Redesigning a three-helix minibinder against the C-terminal domain of Brevundimonas DnaA

The target is the C-terminal domain of the chromosomal replication initiator protein DnaA from Brevundimonas, the part of DnaA that recognizes DNA at the replication origin.

Target sequence: MTGRIIARDVADFVAERHGMTFERLCVSSHRRSLARPRQIAMYAIRQLCPHMSLPHIGRLLGGRDHTTVLHGVRKIEGLMNTDDRIARVVDEVMVHFYAEPEHPVDTLLAVQIDAASKHLGALLHARRTELVRAA

The site is mostly helical. Its apolar surface includes Met94, Val95, Tyr98, Leu109, Ala110, Ile113, Leu120 and Leu124, and charged residues lie around it: acidic Glu77, Asp91, Asp106 and Asp114, and basic Arg127 and Arg128. A short loop adds Glu100, Pro101 and His103.

The binder is a 93-residue minibinder whose first and third helices make most of the contacts.

Starting design: GERERREARKRAKALGIALFLAALVRKIERALAREDADGASDALRDLSELMEKVRSFAEEFGLERKFASPLAKLDGVDRLLREERDAMARRAA

Predicted starting complex, target first:
Amino acid sequence: MTGRIIARDVADFVAERHGMTFERLCVSSHRRSLARPRQIAMYAIRQLCPHMSLPHIGRLLGGRDHTTVLHGVRKIEGLMNTDDRIARVVDEVMVHFYAEPEHPVDTLLAVQIDAASKHLGALLHARRTELVRAA
Amino acid sequence: GERERREARKRAKALGIALFLAALVRKIERALAREDADGASDALRDLSELMEKVRSFAEEFGLERKFASPLAKLDGVDRLLREERDAMARRAA
């Protein structure tokens, strides 16, 4: 499936944008100078890589659990409404990956819809299977 | 020129649709995890809107063939989500 945005690439770009390595982004620290870029990466991966589950994103970003990822995504969603600097950084990340030369935007969008549809289909089918077993 | 403006419009619309898609995926996941039939109904309205945004995008830029399969897959998701929304509503009753 060519054309899919790789979550590690998104994390690397966010780290570079904040003057740090991917490893630094992943360290266990609550300091805002590290936590905020990490949360931006969580949000950006959620937007650009809709096939990635919250647990998978957490594993990528330093072995964090899904509730930490969810909190980070929600935090950035809120801050984008009130903090122009956060909104600008998020926009830069999104535009960068939509400007990638190897990913024409129409092809990228088609791949993202396909990946999201497969993810949701699998989720919905698994629920039907569990319901049949429980009955 | 006009070619550059058309390409910029295409990119902006594609990004907007991708963001809408990601938010919709999260909304569906939350509704399912919470056994929230009303949330699933809300997500179904957003899914219909997403499909219309994709269809309109494809039509505007001459991409109907490229998006035929993605749209069919979204229609499949719509059917499955409706069935699950109804099942959740029956369980809540």
């Amino acid at each position: 499936m060519t054309g899919r945005i790789i979550a590690r690439d998104v994390a690397d770009f966010v780290a570079e944008r904040h003057g740090m390595t991917f490893e630094r982004l992943c360290v266990s620290s609550h300091r805002r100078s590290l936590a905020r870029p990490r949360q931006i990466a969580m949000y950006a991966i959620r937007q650009l890589c809709p096939h990635m589950s919250l647990p998978h994103i957490g594993r990528l970003l330093g072995g964090r659990d899904h509730t930490t990822v969810l909190h980070g995504v929600r935090k950035i969603e809120g801050l984008m409404n009130t903090d122009d600097r956060i909104a600008r950084v998020v926009d830069e990340v999104m535009v960068h990956f939509y400007a990638e030369p190897e990913h024409p935007v129409d092809t990228l969008l088609a791949v993202q819809i396909d990946a999201a549809s497969k993810h949701l289909g699998a989720l919905l089918h698994a629920r039907r299977t569990e319901l049949v077993r429980a009955a | 020129g006009e070619r550059e403006r058309r390409e910029a419009r295409k990119r902006a619309k594609a990004l907007g649709i991708a963001l809408f898609l990601a938010a919709l995926v999260r909304k569906i996941e939350r509704a399912l995890a919470r056994e929230d039939a009303d949330g699933a109904s809300d997500a179904l309205r957003d899914l219909s809107e997403l499909m219309e945004k994709v269809r309109s995008f494809a039509e505007e830029f001459g991409l109907e063939r490229k998006f035929a399969s993605p749209l069919a897959k979204l229609d499949g998701v719509d059917r499955l989500l409706r069935e699950e929304r109804d099942a959740m509503a029956r369980r809540a009753a």

All structures and binding effects described here are computed by a model, not measured. Each step is compared with the running best, which at the outset is the starting design.

Step 1 combines three mutations: phenylalanine in place of Leu15, aspartate in place of Lys66 and asparagine in place of Leu74. Predicted binding is about unchanged, so the running best stays. On helix 1, Leu15 packs against the target's Met94 and Tyr98, and phenylalanine adds Val95. On helix 3, Lys66 pairs with the target's Asp106, whereas aspartate puts a like charge beside it. Asn74 exchanges apolar packing on Ile113 for a hydrogen bond to Ser117. Gains and losses may offset one another, but the step cannot separate them.

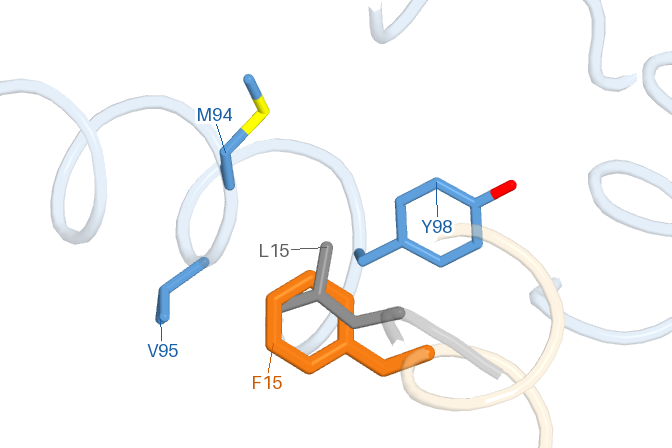
Phenylalanine in place of Leu15, with the target's Met94, Val95 and Tyr98; the old side chain is gray, the new one orange and the target's residues blue. Dashes in these pictures mark polar contacts in a single prediction; the text goes by what most predictions agree on, which may be fewer bonds.

Step 2 places threonine in place of Val25, arginine in place of Lys73 and phenylalanine in place of Met88. Together they are predicted to be harmless, with no clear gain, and the running best is kept. Thr25, on helix 1, still touches the target's Leu120. On helix 3, Arg73 keeps the salt bridge to Asp114, as expected when one positive charge replaces another, and Phe88 packs against Arg127, which Met88 hardly reaches.

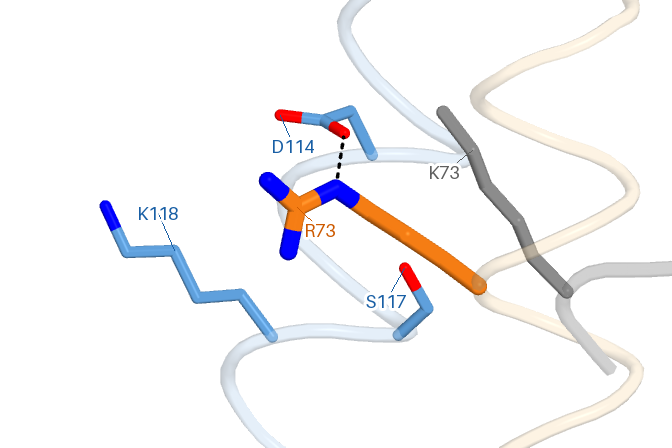
Arginine in place of Lys73, with the target's Asp114, Ser117 and Lys118.

Step 3 tests glutamine in place of Leu15 and tyrosine in place of Leu80. This pair ranks higher, and both mutations are carried forward. Gln15 touches the target's Val95 and Tyr98 but gives up Met94. On helix 3, Tyr80 keeps the packing on Leu124 and loses His125. The listed contacts do not account for the gain, and nothing here shows which mutation brings it.

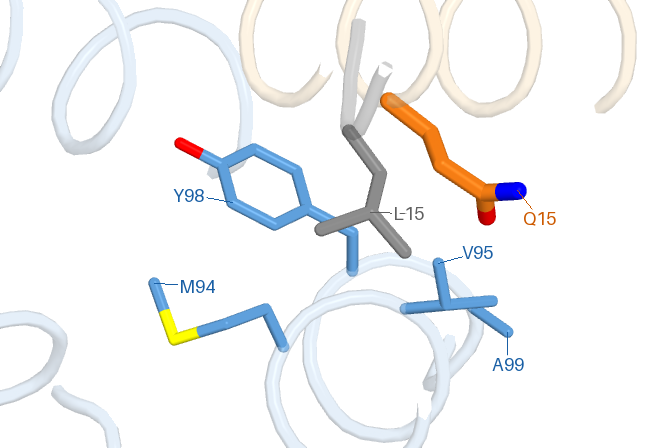
Glutamine in place of Leu15, with the target's Met94, Val95, Tyr98 and Ala99.

Step 4 returns leucine in place of Gln15 and adds methionine in place of Ala22 and glutamine in place of Ser69. Predicted binding is far stronger, and all three become part of the running best. Leu15 now packs on the target's Met94, Val95 and Tyr98. Ala22, on helix 1, has no steady contact, while Met22 reaches Tyr43, Gln47 and Met94. Gln69, on helix 3, touches nothing steadily, as Ser69 did before it. The added apolar surface on helix 1 probably contributes, though the shares of positions 15 and 22 are not separated.

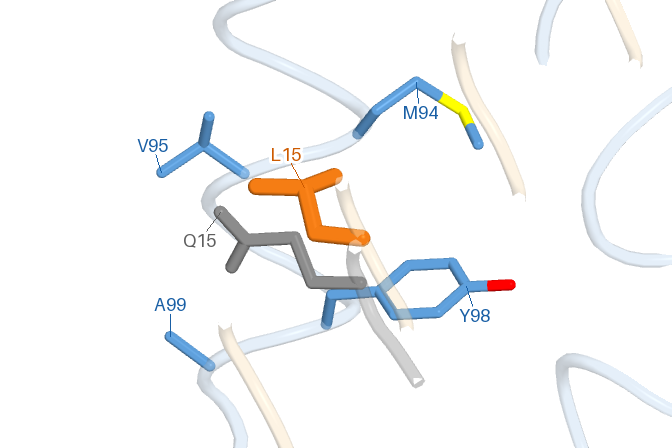
Leucine in place of Gln15, with the target's Met94, Val95, Tyr98 and Ala99.

Step 5 introduces proline in place of Ala12, proline in place of Met22 and leucine in place of Tyr80. The set is expected to hurt binding badly and is dropped. Pro22 keeps only Gln47 of the three target residues that Met22 touches, and Leu15 loses Met94. Ala12 has no steady target contact before or after, and Leu80 still packs on Leu124. Proline generally disrupts the middle of a helix, so the two prolines in helix 1 are the likely cause, though they are not tested apart.

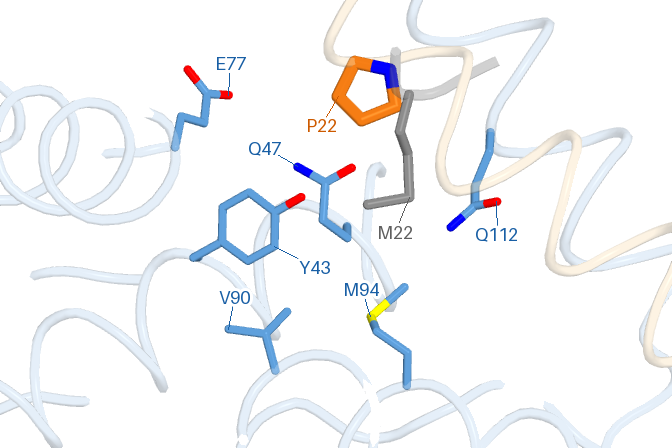
Proline in place of Met22, with the target's Tyr43, Gln47, Glu77, Val90, Met94 and Gln112.

Step 6 brings methionine in place of Leu15, arginine in place of Leu21 and isoleucine in place of Leu81. The trio ranks far lower, and the running best stands. Leu21, on helix 1, packs against the target's Gln112, Ile113 and Ala116. Arg21 still touches them and gains a hydrogen bond to Gln47, but it brings a charge to a largely apolar spot, a plausible cost. Met15 gives up Met94, and Ile81 keeps its packing on Leu124, so the blame cannot be assigned to one mutation.

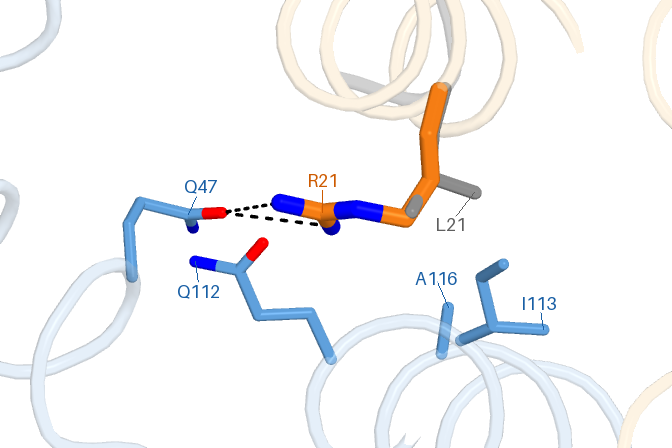
Arginine in place of Leu21, with the target's Gln47, Gln112, Ile113 and Ala116.

Step 7 pairs tyrosine in place of Arg11 with tryptophan in place of Leu32. Predicted binding is far weaker, and neither mutation is kept. In the running best, the side chain of Arg11 hydrogen-bonds to the target's backbone at Tyr98, Glu100, Pro101 and His103. Tyr11 keeps one such bond, to Val95, and packs on Val95, Tyr98 and Ala99 instead. Trp32, at the far end of helix 1, holds the same contacts as Leu32. Loss of the arginine's polar network is the likelier reason, although the bulk of tryptophan may also matter.

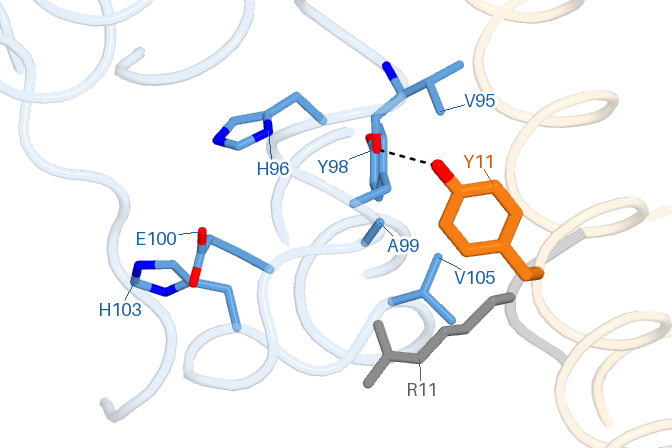
Tyrosine in place of Arg11, with the target's Val95, His96, Tyr98, Ala99, Glu100, His103 and Val105.

Step 8 offers phenylalanine in place of Ile28 and arginine in place of Lys66. The pair is predicted to be harmful, and the running best is unchanged. Phe28, on helix 1, still packs on the target's Leu120. Arg66 keeps the salt bridge to Asp106 and the hydrogen bond to Thr107, losing only some packing on Asp106. Such small changes do not explain the drop.

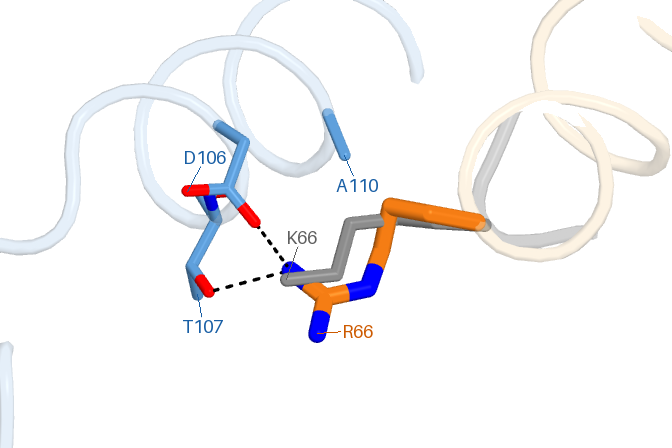
Arginine in place of Lys66, with the target's Asp106, Thr107 and Ala110.

Step 9 puts leucine in place of Lys73 and leucine in place of Tyr80. It ranks level with the running best, which is retained. Leu73 gives up the salt bridge to the target's Asp114 but packs on Asp114, Ser117 and Lys118. Leu80 touches Leu124, just as Tyr80 does. Apolar contact may make up for the lost charge pair at position 73.

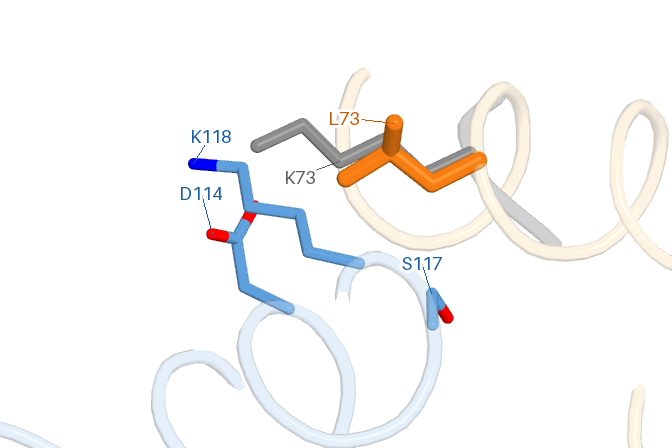
Leucine in place of Lys73, with the target's Asp114, Ser117 and Lys118.

Step 10 swaps in threonine in place of Arg30 and histidine in place of Val77. No real change in binding is predicted, and the running best remains. Arg30, on helix 1, hydrogen-bonds to the target's Asn81, which Thr30 scarcely reaches. On helix 3, His77 keeps the packing of Val77 on Ser117 and Leu120, and its side chain adds a hydrogen bond to the backbone of Ser117. One polar contact may stand in for the other.

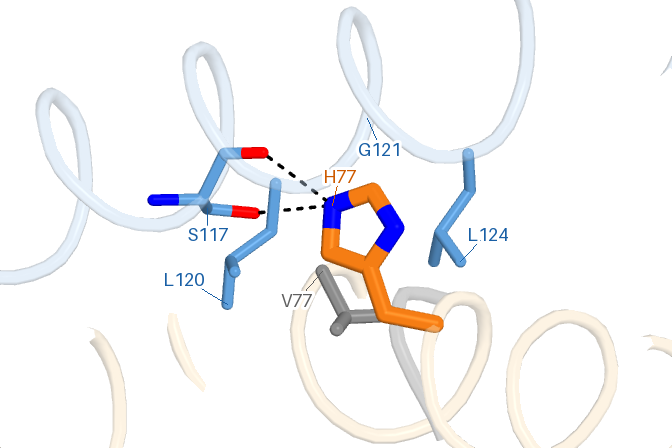
Histidine in place of Val77, with the target's Ser117, Leu120, Gly121 and Leu124.

Step 11 has phenylalanine in place of Leu21 and leucine in place of Val54. Predicted binding is weaker, and both are discarded. Phe21 still packs on the target's Ile113 and Ala116 but loses Gln112. Leu54, on helix 2, makes only slight contact with Ile113, where Val54 packs firmly, and Phe67 also loses Ile113. The larger side chains may fit less well around Ile113, though the two mutations are not distinguished.

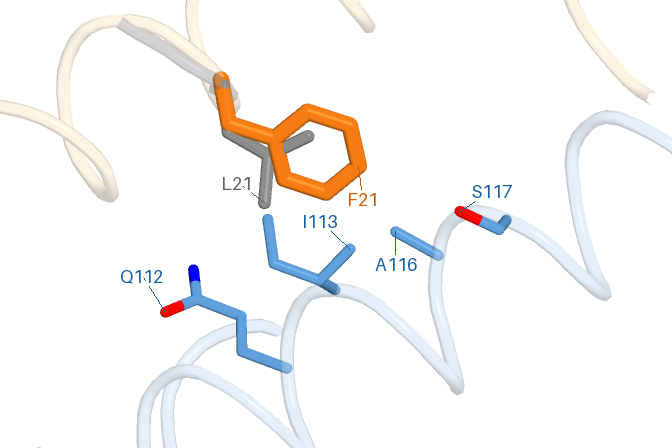
Phenylalanine in place of Leu21, with the target's Gln112, Ile113, Ala116 and Ser117.

Step 12 makes three mutations on helix 1: isoleucine in place of Leu15, lysine in place of Leu21 and methionine in place of Arg26. Together they rank lower, and the running best holds. Ile15 loses the target's Met94. Lys21 gains a hydrogen bond to Gln47 but drops Gln112. Met26 still packs on Glu77 and Met80, without the hydrogen bond Arg26 makes to Asn81. A positive charge among apolar neighbors at position 21 is one likely cost among several.

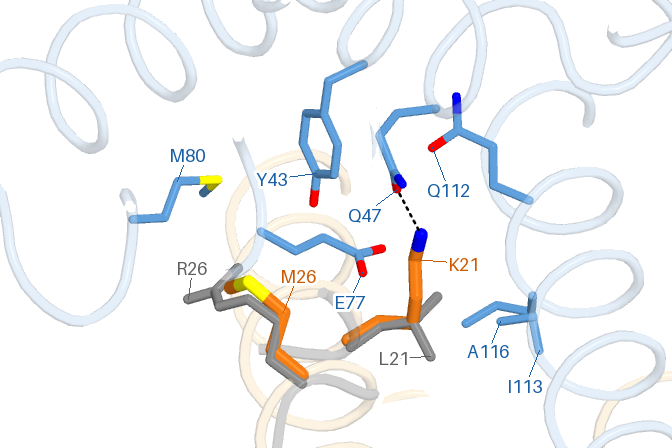
Lysine in place of Leu21 and methionine in place of Arg26, with the target's Tyr43, Gln47, Glu77, Met80, Gln112, Ile113 and Ala116.

Step 13 tries phenylalanine in place of Leu19, arginine in place of Met22 and valine in place of Leu63. The combination is expected to hurt binding severely, and none of it is carried forward. Arg22 forms a salt bridge with the target's Asp91 but abandons the packing of Met22 on Tyr43, Gln47 and Met94. Phe19 keeps Met94 and adds Asp91, while Val63, on helix 3, still touches Asp106. The new charge pair may not repay the lost apolar contact at position 22.

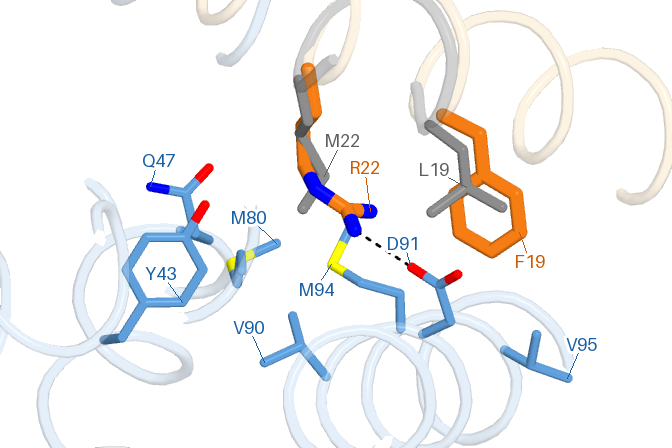
Arginine in place of Met22 and phenylalanine in place of Leu19, with the target's Tyr43, Gln47, Met80, Val90, Asp91, Met94 and Val95.

Step 14 sets alanine in place of Leu15, isoleucine in place of Glu49 and leucine in place of Lys73. This set is predicted to be harmful, so the running best is not replaced. Ala15 keeps only Tyr98 of the three target residues Leu15 packs on. Position 49, on helix 2, has no steady contact either way. Leu73 again exchanges its salt bridge for packing, a change that costs nothing clear in step 9. The small side chain at position 15 is therefore the likelier weakness.

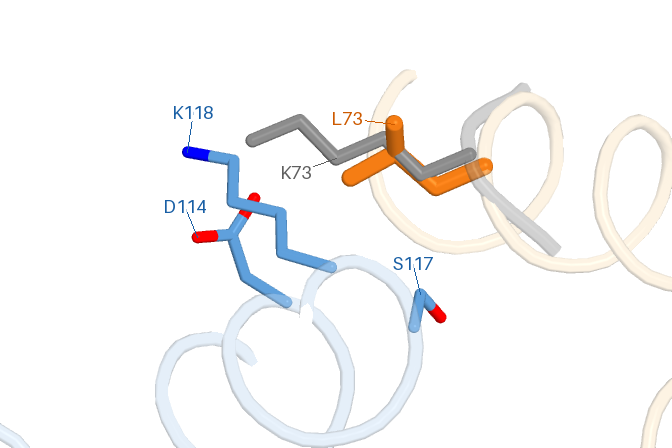
Leucine in place of Lys73, with the target's Asp114, Ser117 and Lys118.

Step 15 uses arginine in place of Glu7 and aspartate in place of Pro70. Predicted binding falls far below the running best, which is kept. Position 7, near the start of helix 1, makes no steady contact with either residue. Pro70, on helix 3, packs on the target's Ile113. Asp70 still touches it but sits near Asp114, and repulsion between the two negative charges is a reasonable suspect.

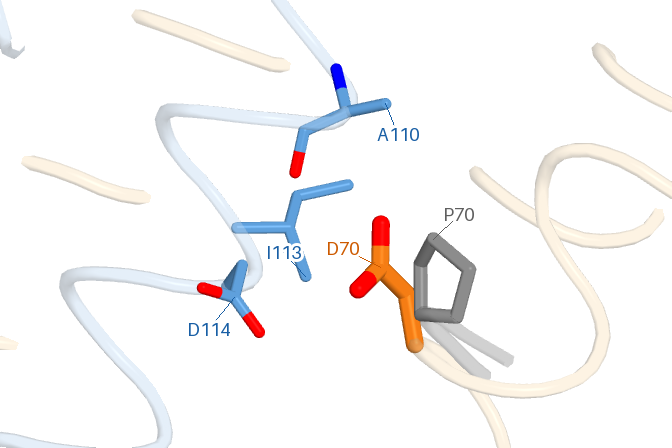
Aspartate in place of Pro70, with the target's Ala110, Ile113 and Asp114.

Step 16 carries glycine in place of Leu19, phenylalanine in place of Leu63 and isoleucine in place of Phe67. It ranks far lower and is set aside. Gly19 has no side chain to meet the target's Met94. Phe67 packs on Asp106, Leu109, Ala110 and Ile113, of which Ile67 keeps only Ala110. Phe63 still touches Asp106. Lost apolar contact at positions 19 and 67 probably weighs most, in shares that remain unknown.

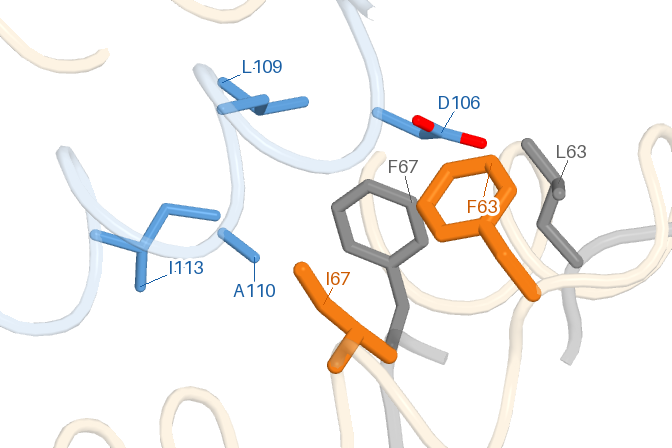
Isoleucine in place of Phe67 and phenylalanine in place of Leu63, with the target's Asp106, Leu109, Ala110 and Ile113.

Step 17 joins valine in place of Arg11, isoleucine in place of Arg26 and tyrosine in place of Leu32. Much weaker binding is predicted, and the running best survives. Val11 cannot make the side-chain hydrogen bonds of Arg11 and only grazes the target's His103 and Val105. Ile26 loses Glu77, Met80 and Asn81 altogether. Tyr32 keeps Leu124 and its backbone hydrogen bond to Arg127. Removing two arginines that make polar contacts is the probable cause, but the three mutations are not resolved.

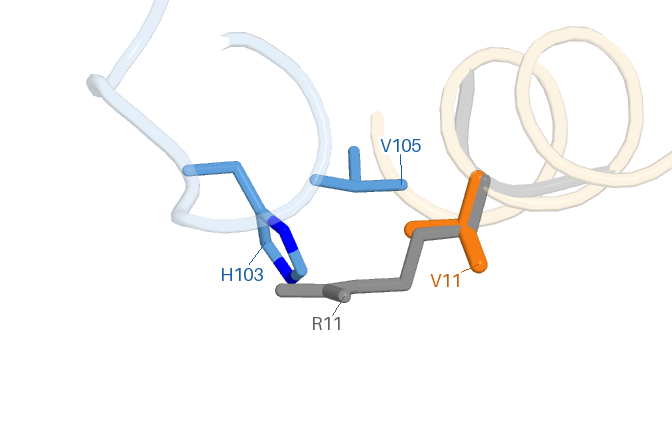
Valine in place of Arg11, with the target's His103 and Val105; the old binder is laid onto the new pose.

Step 18 consists of valine in place of Arg30 and asparagine in place of Phe57. The two are expected to hurt, and the running best stays as it is. Val30 all but loses the target's Asn81, much as Thr30 does in step 10 without a clear penalty. Asn57, on helix 2, barely meets Leu109, against which Phe57 packs. Replacing an aromatic side chain with a small polar one is thus the likelier cost.

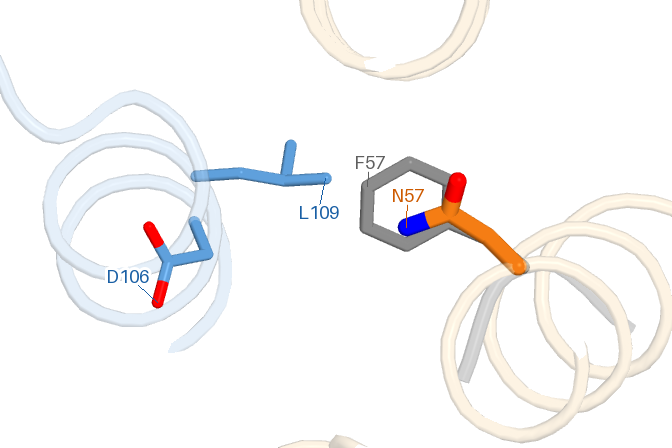
Asparagine in place of Phe57, with the target's Asp106 and Leu109.

The overall best is the design from step 4. It differs from the starting design by methionine at position 22, glutamine at 69 and tyrosine at 80, and its predicted binding is far stronger.

Final design: GERERREARKRAKALGIALFLMALVRKIERALAREDADGASDALRDLSELMEKVRSFAEEFGLERKFAQPLAKLDGVDRYLREERDAMARRAA

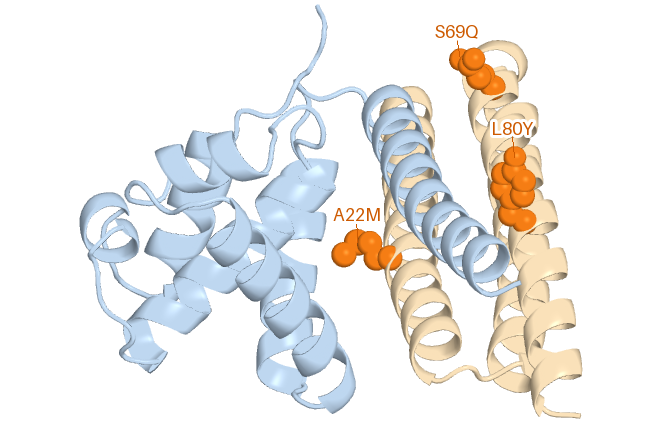
The whole final complex, with the target pale blue, the binder pale orange and the side chains that differ from the start shown as orange spheres.

For this target, the predictions favor an apolar face on helix 1. Leucine at position 15 and methionine at 22 meet the target's Met94 and its neighbors, and leucine at 19 and 21 extends that face toward Ile113 and Ala116. Glutamine at 15 does appear in one improved design, so leucine there is a preference rather than a rule. At 21, arginine, lysine and phenylalanine all fall in weaker sets. Proline within this helix is best avoided.

Arginine is favored at position 11, where its side chain can reach the target's backbone around the loop, and at 26, beside Glu77 and Asn81. Both lessons keep some doubt, because position 11 only ever changes together with position 32, and position 26 never changes alone.

On helices 2 and 3, phenylalanine at 57 and 67 suits the surface around Leu109 and Ile113, and an uncharged residue at 70 avoids crowding Asp114 with another negative charge. Lysine at 66 matches Asp106, but the evidence is mixed: arginine appears in a weaker pair, and aspartate in a set that holds level.

Other positions look more forgiving. Position 73 accepts lysine, arginine or leucine, 80 accepts tyrosine or leucine, and 77 accepts valine or histidine, each without a clear loss in at least one set. Overall, the predictions favor filling the apolar groove first, keeping the arginines that reach polar groups at its edge, and not trading apolar packing for a new charge.